# Mutating a nanobody against CutA

The target is the divalent ion tolerance protein CutA from Alphaproteobacteria.

Target sequence: MSGHAETPALIWCPFPDEESALSAVNTLLDEGLAACGNLLPGMTSVFVWNGEKDTAREFGLLVKTNAALLDAAVGRLAELHPYETPAVLGWRCDAGAPDTVAWLARIGAPQC

Starting nanobody, numbered sequentially rather than by an antibody scheme: QVQLVESGGGLVQAGGSLTLSCVASGRTFSIIAVGWFRQAPGKEREFVAAITWKNGWTNYADSVKGRFTISRDDAKNTVYLQMNSLKPEETAVYYCAAFVRPGSFTRPDSYDYWGQGTQVTVSS

This is the structural model for those sequences.
């Protein structure tokens, strides 16, 4: 919030399977770009491809991070994604529970 | 407009090994992934494995994990399926397929281009 160390932020991206989404979010965790990710199976995507409407079954990935890391996490997720041009979107949160805000503000802190 | 040709099928004894190949041609730059599916008589096509073009990411059906390995040779536009410890119930026609638009790697209806198939027969 104000005094803003690191406003919470979220990233949304569809994936073609659970394993690629899991690998991508584990990499973000290892690199200190995110604190967690939620995988949501059973998603139906509706989109336009080459001028025609289409549908697909995909997995949703919701990543929790903070505003300071958001641009880097989005870029890294796009690199890790199986698609050449994945739909990776992120946003800052207008509100969060205080302990959640504090937790997300500490992402990327040095271990030692 | 992607063409896929499978090869390497045949007769093998239970516990044996076999390597399938899938050669892609045509607009291969559009491929996101190649998957292998199999179809036994009277059954629907089932997912076996997939590999992505961008970063070589692999996905396997639970029934084949640890026994099958999917790989690719980018220079030859060829995908391989190494099948070890084969079981009689894995007798089927094996198809490779190309994934060229958003979808699910494990669903046949997400793949727009298919090979003609290669028969694998595992004898007991």
């Amino acid at each position: 919030m104000s005094g803003h160390a690191e406003t919470p932020a979220l990233i949304w991206c569809p994936f073609p399977d659970e394993e690629s989404a899991l690998s991508a979010v584990n990499t973000l965790l290892d690199e200190g770009l995110a604190a967690c990710g939620n995988l949501l199976p059973g998603m139906t995507s509706v989109f336009v491809w080459n001028g025609e409407k289409d549908t697909a079954r995909e997995f949703g990935l919701l990543v929790k991070t903070n505003a300071a890391l958001l641009d880097a996490a989005v870029g890294r997720l796009a690199e890790l994604h199986p698609y050449e041009t994945p739909a990776v979107l992120g946003w800052r949160c207008d509100a969060g529970a205080p302990d959640t805000v504090a937790w997300l503000a500490r992402i990327g802190a040095p271990q030692c | 407009q992607v063409q896929l040709v499978e090869s390497g099928g045949g007769l093998v004894q239970a516990g044996g090994s076999l390597t399938l190949s899938c050669v892609a041609s045509g607009r291969t730059f559009s491929i996101i992934a190649v998957g292998w599916f199999r179809q036994a008589p009277g059954k629907e096509r089932e997912f076996v494995a997939a590999i992505t073009w961008k970063n070589g990411w692999t996905n396997y059906a639970d029934s084949v994990k640890g026994r099958f390995t999917i790989s690719r040779d980018d220079a030859k536009n060829t995908v391989y399926l190494q099948m070890n410890s084969l079981k009689p119930e894995e007798t089927a026609v094996y198809y490779c397929a190309a994934f060229v638009r958003p979808g699910s790697f494990t669903r046949p209806d997400s793949y727009d281009y298919w090979g003609q198939g290669t028969q694998v027969t595992v004898s007991s």

Every structure and binding outcome here is computed rather than measured.

## The CDR3 loop

According to the prediction, the P102F variant binds the target worse than the starting design, which serves as the template. Binder P102 rests against the aromatic target residues F47, W49 and Y83, and phenylalanine reaches the same partners. The contacts alone therefore do not explain the loss. Proline restricts its own backbone, so it may help shape the loop in a way that a larger ring cannot. P102 stays.

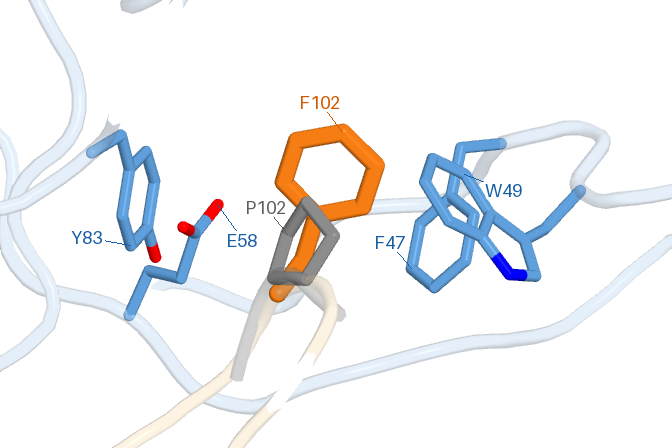
P102F beside target F47, W49, E58 and Y83, with the old side chain in gray, the new one in orange and target residues in blue. Each close-up shows one of several predicted models, with close polar atoms joined by dashes; the text goes by what most predictions agree on, which may be fewer bonds.

In this binder, G103S is predicted to reduce binding sharply. The backbone of G103 hydrogen-bonds to target Y83, whereas the serine variant cannot be placed reliably on the target. Serine has the same backbone groups, so the cause may lie in the fit of its side chain or in the loop's shape. The template is unchanged.

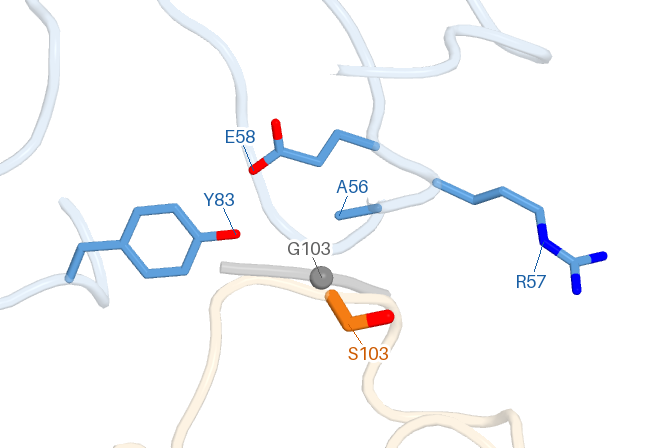
G103S near target A56, R57, E58 and Y83.

Taken together, T52V, R101K, G103N and F105M make the nanobody bind better in the model. In CDR2, T52 only grazes target P82, while the similarly sized but nonpolar V52 packs against it. K101 preserves the arginine's contact with target W49 and its salt bridge to target D54. N103 keeps the backbone hydrogen bond to target Y83 and also engages a target strand, lying against A56 and hydrogen-bonding to the backbone of R57. M105 retains the backbone hydrogen bond to target P16 and the packing on P16 and P82, but not that on D17.

Elsewhere, binder N59 gains contact with target E19, and binder F99 shifts from target Y83 to P16. The added contacts of V52 and N103 are plausible sources of the gain, but no mutation is tested alone. All four enter the template.

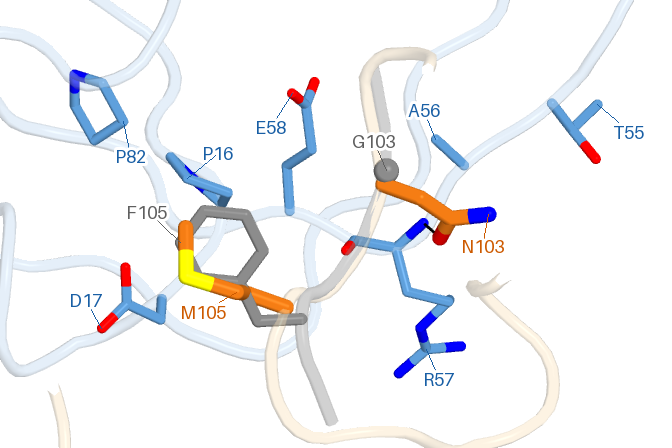
G103N and F105M with target P16, D17, A56, R57 and P82.

The variant combining T58A, F99E, P102K and S104D is predicted to bind far worse than the template. Binder T58, in CDR2, has no lasting target contact, but F99 touches target P16, P102 sits on target W49 and Y83, and S104 lies along target R57, bonded backbone to backbone. No dependable complex emerges for the variant. Placing charges at packed positions may be costly, although the individual effects cannot be separated. None is kept.

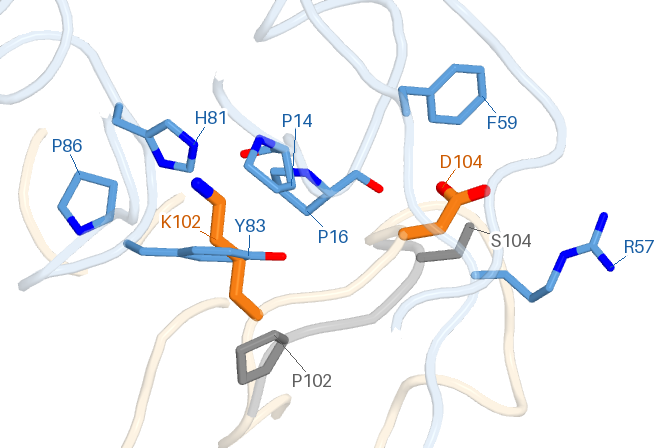
P102K and S104D, laid onto the template's pose, near target P16, R57, H81 and Y83.

In this binder, P102L greatly reduces predicted binding. Leucine is hydrophobic and could in principle cover target W49 and Y83 as proline does, yet the variant has no well-defined position on the target. Hydrophobicity alone appears insufficient, and proline remains.

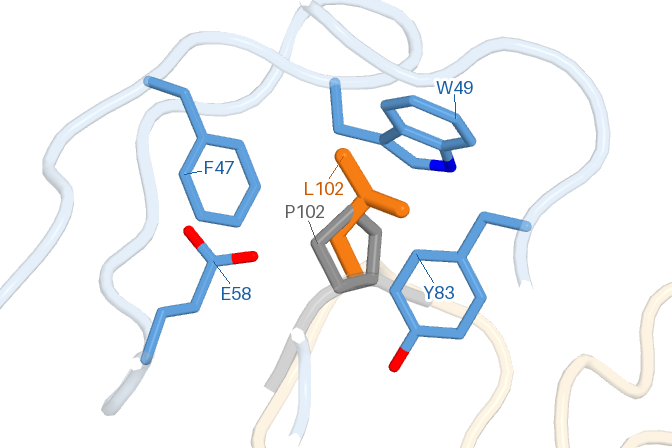
P102L beside target F47, W49, E58 and Y83.

K101W makes the nanobody bind far worse in the calculation. Lysine offers a hydrocarbon stem suited to target W49 and a positive tip that pairs with target D54. Tryptophan adds bulk and removes the charge, either of which could explain why its bound arrangement is uncertain. The template keeps K101.

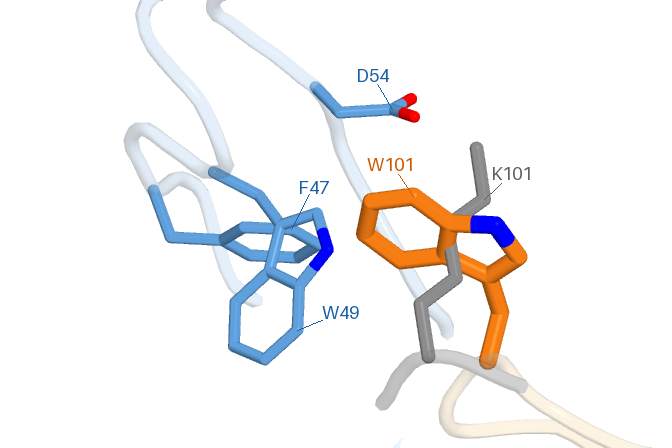
K101W with target F47, W49 and D54.

According to the prediction, the P102V variant binds much more weakly than the template. Valine is close to proline in size, but no trustworthy pose replaces the packing on target W49 and Y83. Alongside the phenylalanine and leucine results, this suggests that proline's ring shape or backbone constraint is what matters. Valine is discarded.

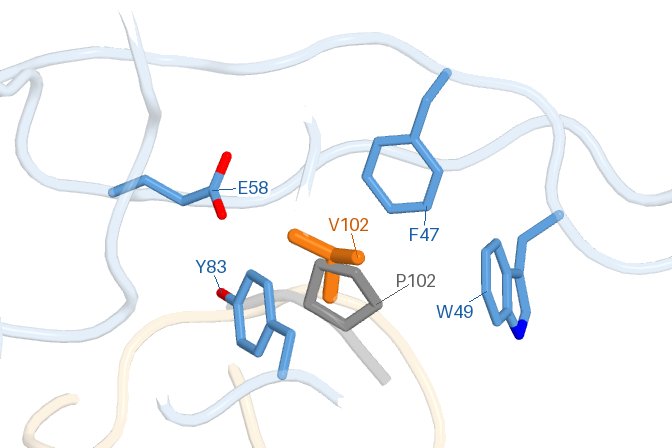
P102V beside target F47, W49, E58 and Y83.

In combination, V100A, P102Y, S104N and T106L are expected to reduce binding severely. Binder V100 and T106 merely brush target W49 and D17, respectively, while P102 and S104 make closer contacts with the target's aromatic patch and R57. The variant cannot be positioned with confidence. Losing proline could be enough to account for this, so little is learned about the other mutations, and all are dropped.

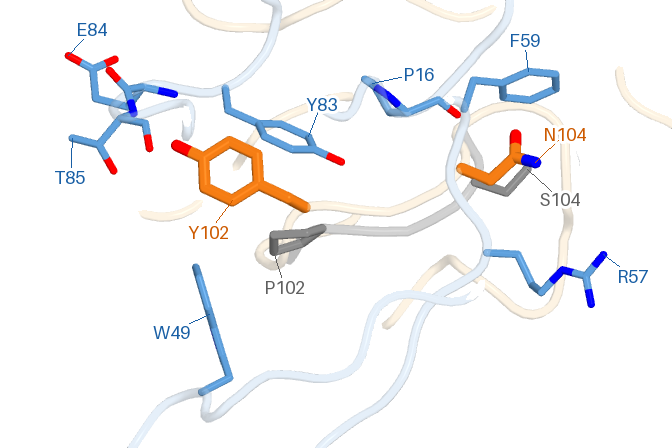
P102Y and S104N, laid onto the template's pose, near target P16, W49, R57 and Y83.

## CDR1 and CDR3

Together, I32V, N59G, V100I and P102I make the modelled binding far worse. In the template, I32 of CDR1 leans on target Y83, and N59 of CDR2 hydrogen-bonds to target D17 and touches E19. The variant shortens the first side chain, removes the second, and alters both V100 and P102 beside target W49. It yields no reliable complex. Proline loss again obscures the other effects, and the template stands.

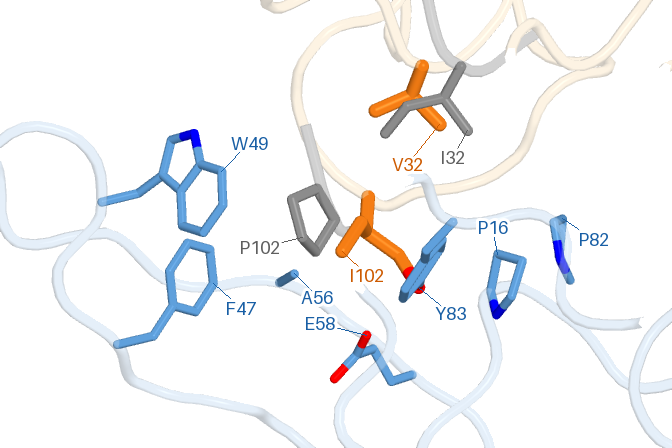
P102I and I32V with target F47, W49, P82 and Y83.

The I32Y variant is predicted to bind far worse than the template. Isoleucine fits against target Y83, but with tyrosine the model finds no convincing placement. A reasonable inference is that the site lacks room for a large aromatic ring. I32 is retained.

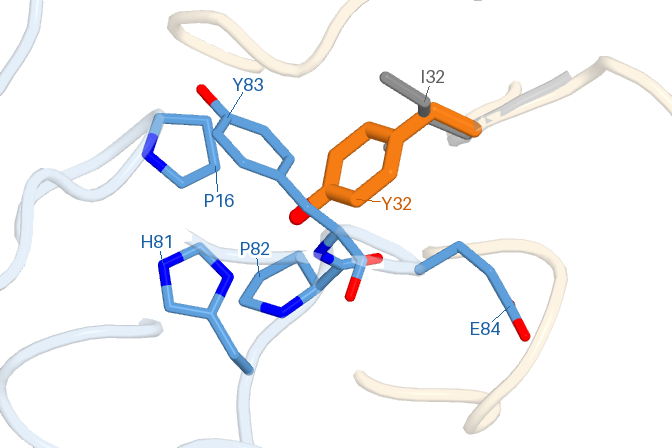
I32Y, laid onto the template's pose, near target H81, P82, Y83 and E84.

In this binder, S110G boosts predicted binding. Neither serine nor glycine at this CDR3 position makes steady contact with the target, but binder F99 regains its packing on target Y83. Glycine permits backbone angles that other residues disfavor, so it may let the loop settle more favorably. The effect appears to be indirect, and G110 joins the template.

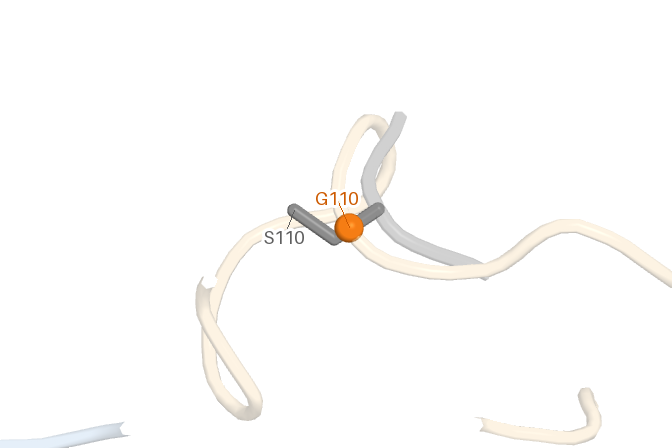
S110G, with no target residue close enough to be drawn.

N103Y makes the nanobody bind far worse in the model. Asparagine fits against target A56 and hydrogen-bonds to the backbone of target R57, while its own backbone bonds to target Y83. The tyrosine variant has no dependable pose. Since the small serine also fares poorly, albeit in an earlier template, size is probably only part of the explanation, and the reach of the amide may matter. N103 stays.

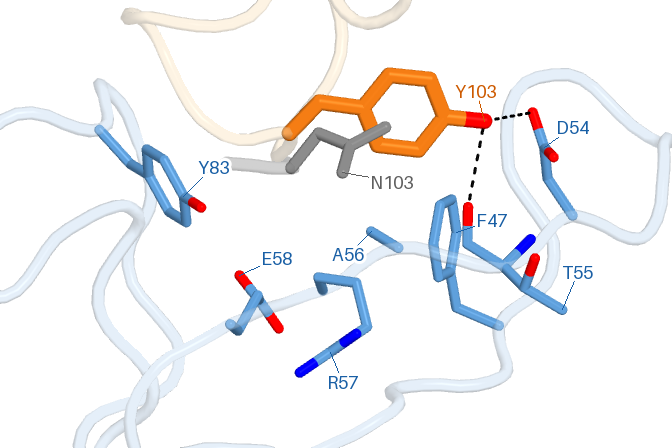
N103Y near target T55, A56, R57, E58 and Y83.

According to the prediction, the M105L variant binds far worse than the template. Leucine preserves methionine's backbone hydrogen bond and packing with target P16 and adds contact with target D17. Binder K65, in the framework, also gains a salt bridge to target E19. However, binder N59 loses its packing on E19, and binder F99 loses both target P16 and Y83. The branched leucine may shift the interface where flexible methionine adapts, although the contacts do not fully explain so large a loss. M105 is kept.

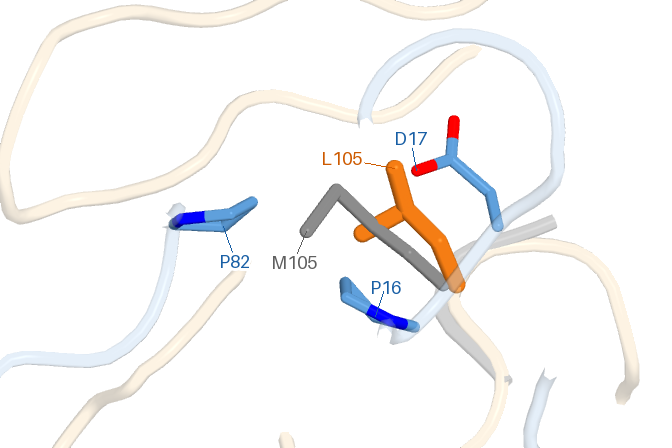
M105L with target P16, D17 and P82.

In this binder, I32S leaves predicted binding about the same. Serine gives up the packing on target Y83 and only skims P82, Y83 and E84, while binder N55 gains a hydrogen bond to the backbone of target E79. Either the isoleucine contact contributes little or the new bond compensates. Position 32 seems to tolerate shrinking better than enlargement, but without a gain the template keeps I32.

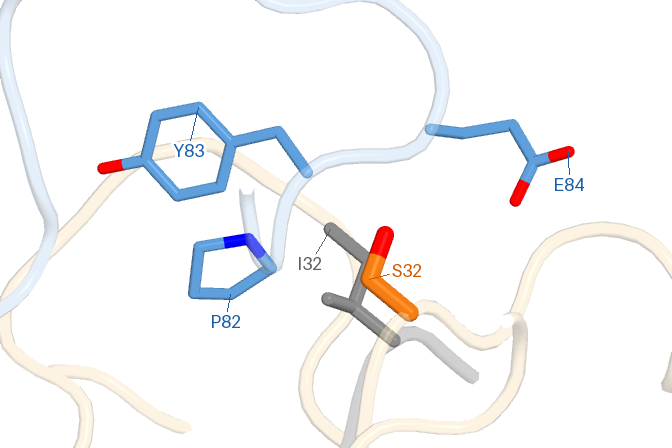
I32S near target P82, Y83 and E84.

## CDR2 and its neighbors

K54N makes the computed binding far worse. Binder K54 hydrogen-bonds to the backbone of target A78, H81 and Y83, where a helix runs into a loop, and lies against target E84. Lysine's long chain and positive tip suit such a gathering of carbonyl oxygens. Asparagine, shorter and neutral, probably cannot do the same job, and the variant's placement is uncertain. K54 remains.

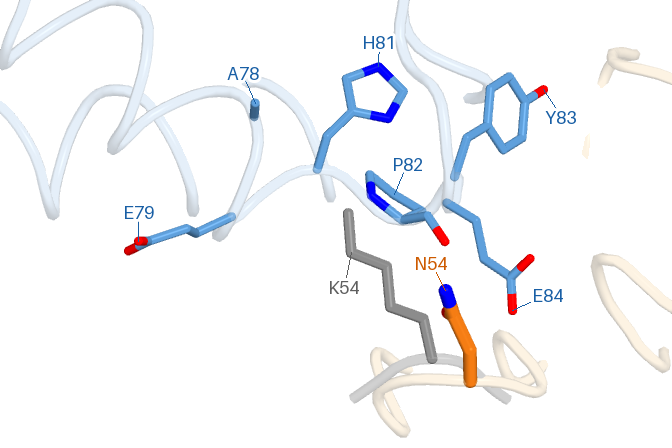
K54N with target A78, E79, H81, Y83 and E84.

The W57F variant is predicted to bind better than the template. Binder W57 rests on E19 and S20 of a target helix, and phenylalanine keeps these contacts while adding S23. The smaller ring may sit more snugly on the helix. Tryptophan also touches S23 in the starting design, however, so that contact may not be the whole explanation. F57 enters the template.

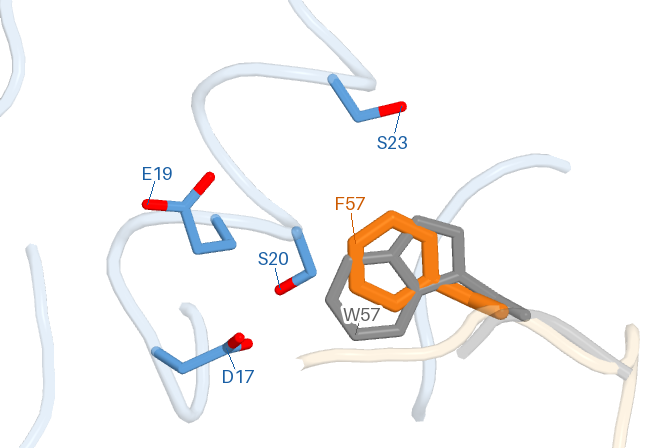
W57F beside target D17, E19, S20 and S23.

In combination, V52W, K54T, N103W and R107D greatly reduce predicted binding. Binder R107 lies close to the like-charged target R57, so aspartate could in principle turn repulsion into attraction. But the variant also puts bulky tryptophans where V52 meets target P82 and N103 meets target A56, and removes the lysine that bonds to the target backbone. No reliable complex results. Other replacements at 54 and 103 are damaging alone, so the value of the charge reversal remains unknown. None is carried forward.

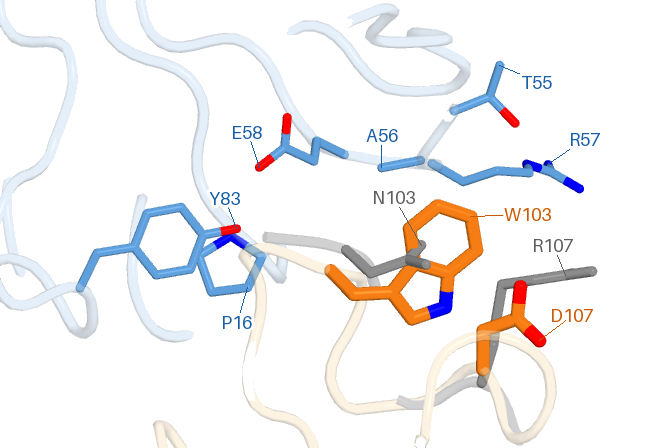
N103W and R107D, laid onto the template's pose, near target A56, R57, E58 and Y83.

## The whole interface

The best design carries T52V, W57F, R101K, G103N, F105M and S110G. It is predicted to bind far better than the starting nanobody, and its interface is modelled with confidence.

Final sequence: QVQLVESGGGLVQAGGSLTLSCVASGRTFSIIAVGWFRQAPGKEREFVAAIVWKNGFTNYADSVKGRFTISRDDAKNTVYLQMNSLKPEETAVYYCAAFVKPNSMTRPDGYDYWGQGTQVTVSS

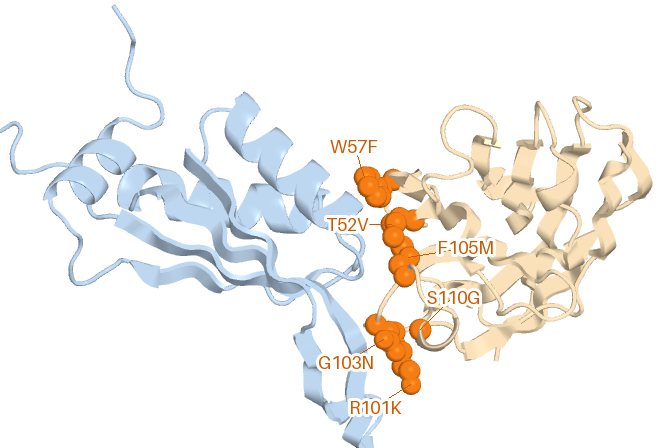
The final complex, with the target in pale blue, the binder in pale orange and side chains that differ from the start as orange spheres.

The predictions favor a precisely shaped CDR3 against CutA. A long, positive side chain at binder position 101 spans target W49 and D54, and proline at 102 sits on target W49 and Y83. Binder N103 and S104 hydrogen-bond to the target strand at R57, while F99 and a flexible methionine at 105 cover target P16. Glycine at 110 helps without steady contact of its own.

In CDR2, the predictions favor lysine at 54 to reach the target backbone between A78 and Y83, and phenylalanine at 57 against the helix bearing target E19, S20 and S23. Binder N55 and N59 add hydrogen bonds to target L80 and D17, respectively. Valine at 52 suits target P82, although it enters only as part of a group of mutations.

The models disfavor replacing binder P102, shortening K54 to asparagine, placing large aromatic residues at 32, 101 or 103, and using serine at 103 or leucine at 105. Even a conservative mutation that preserves its local contacts can lower predicted binding, so each is best judged across the whole interface.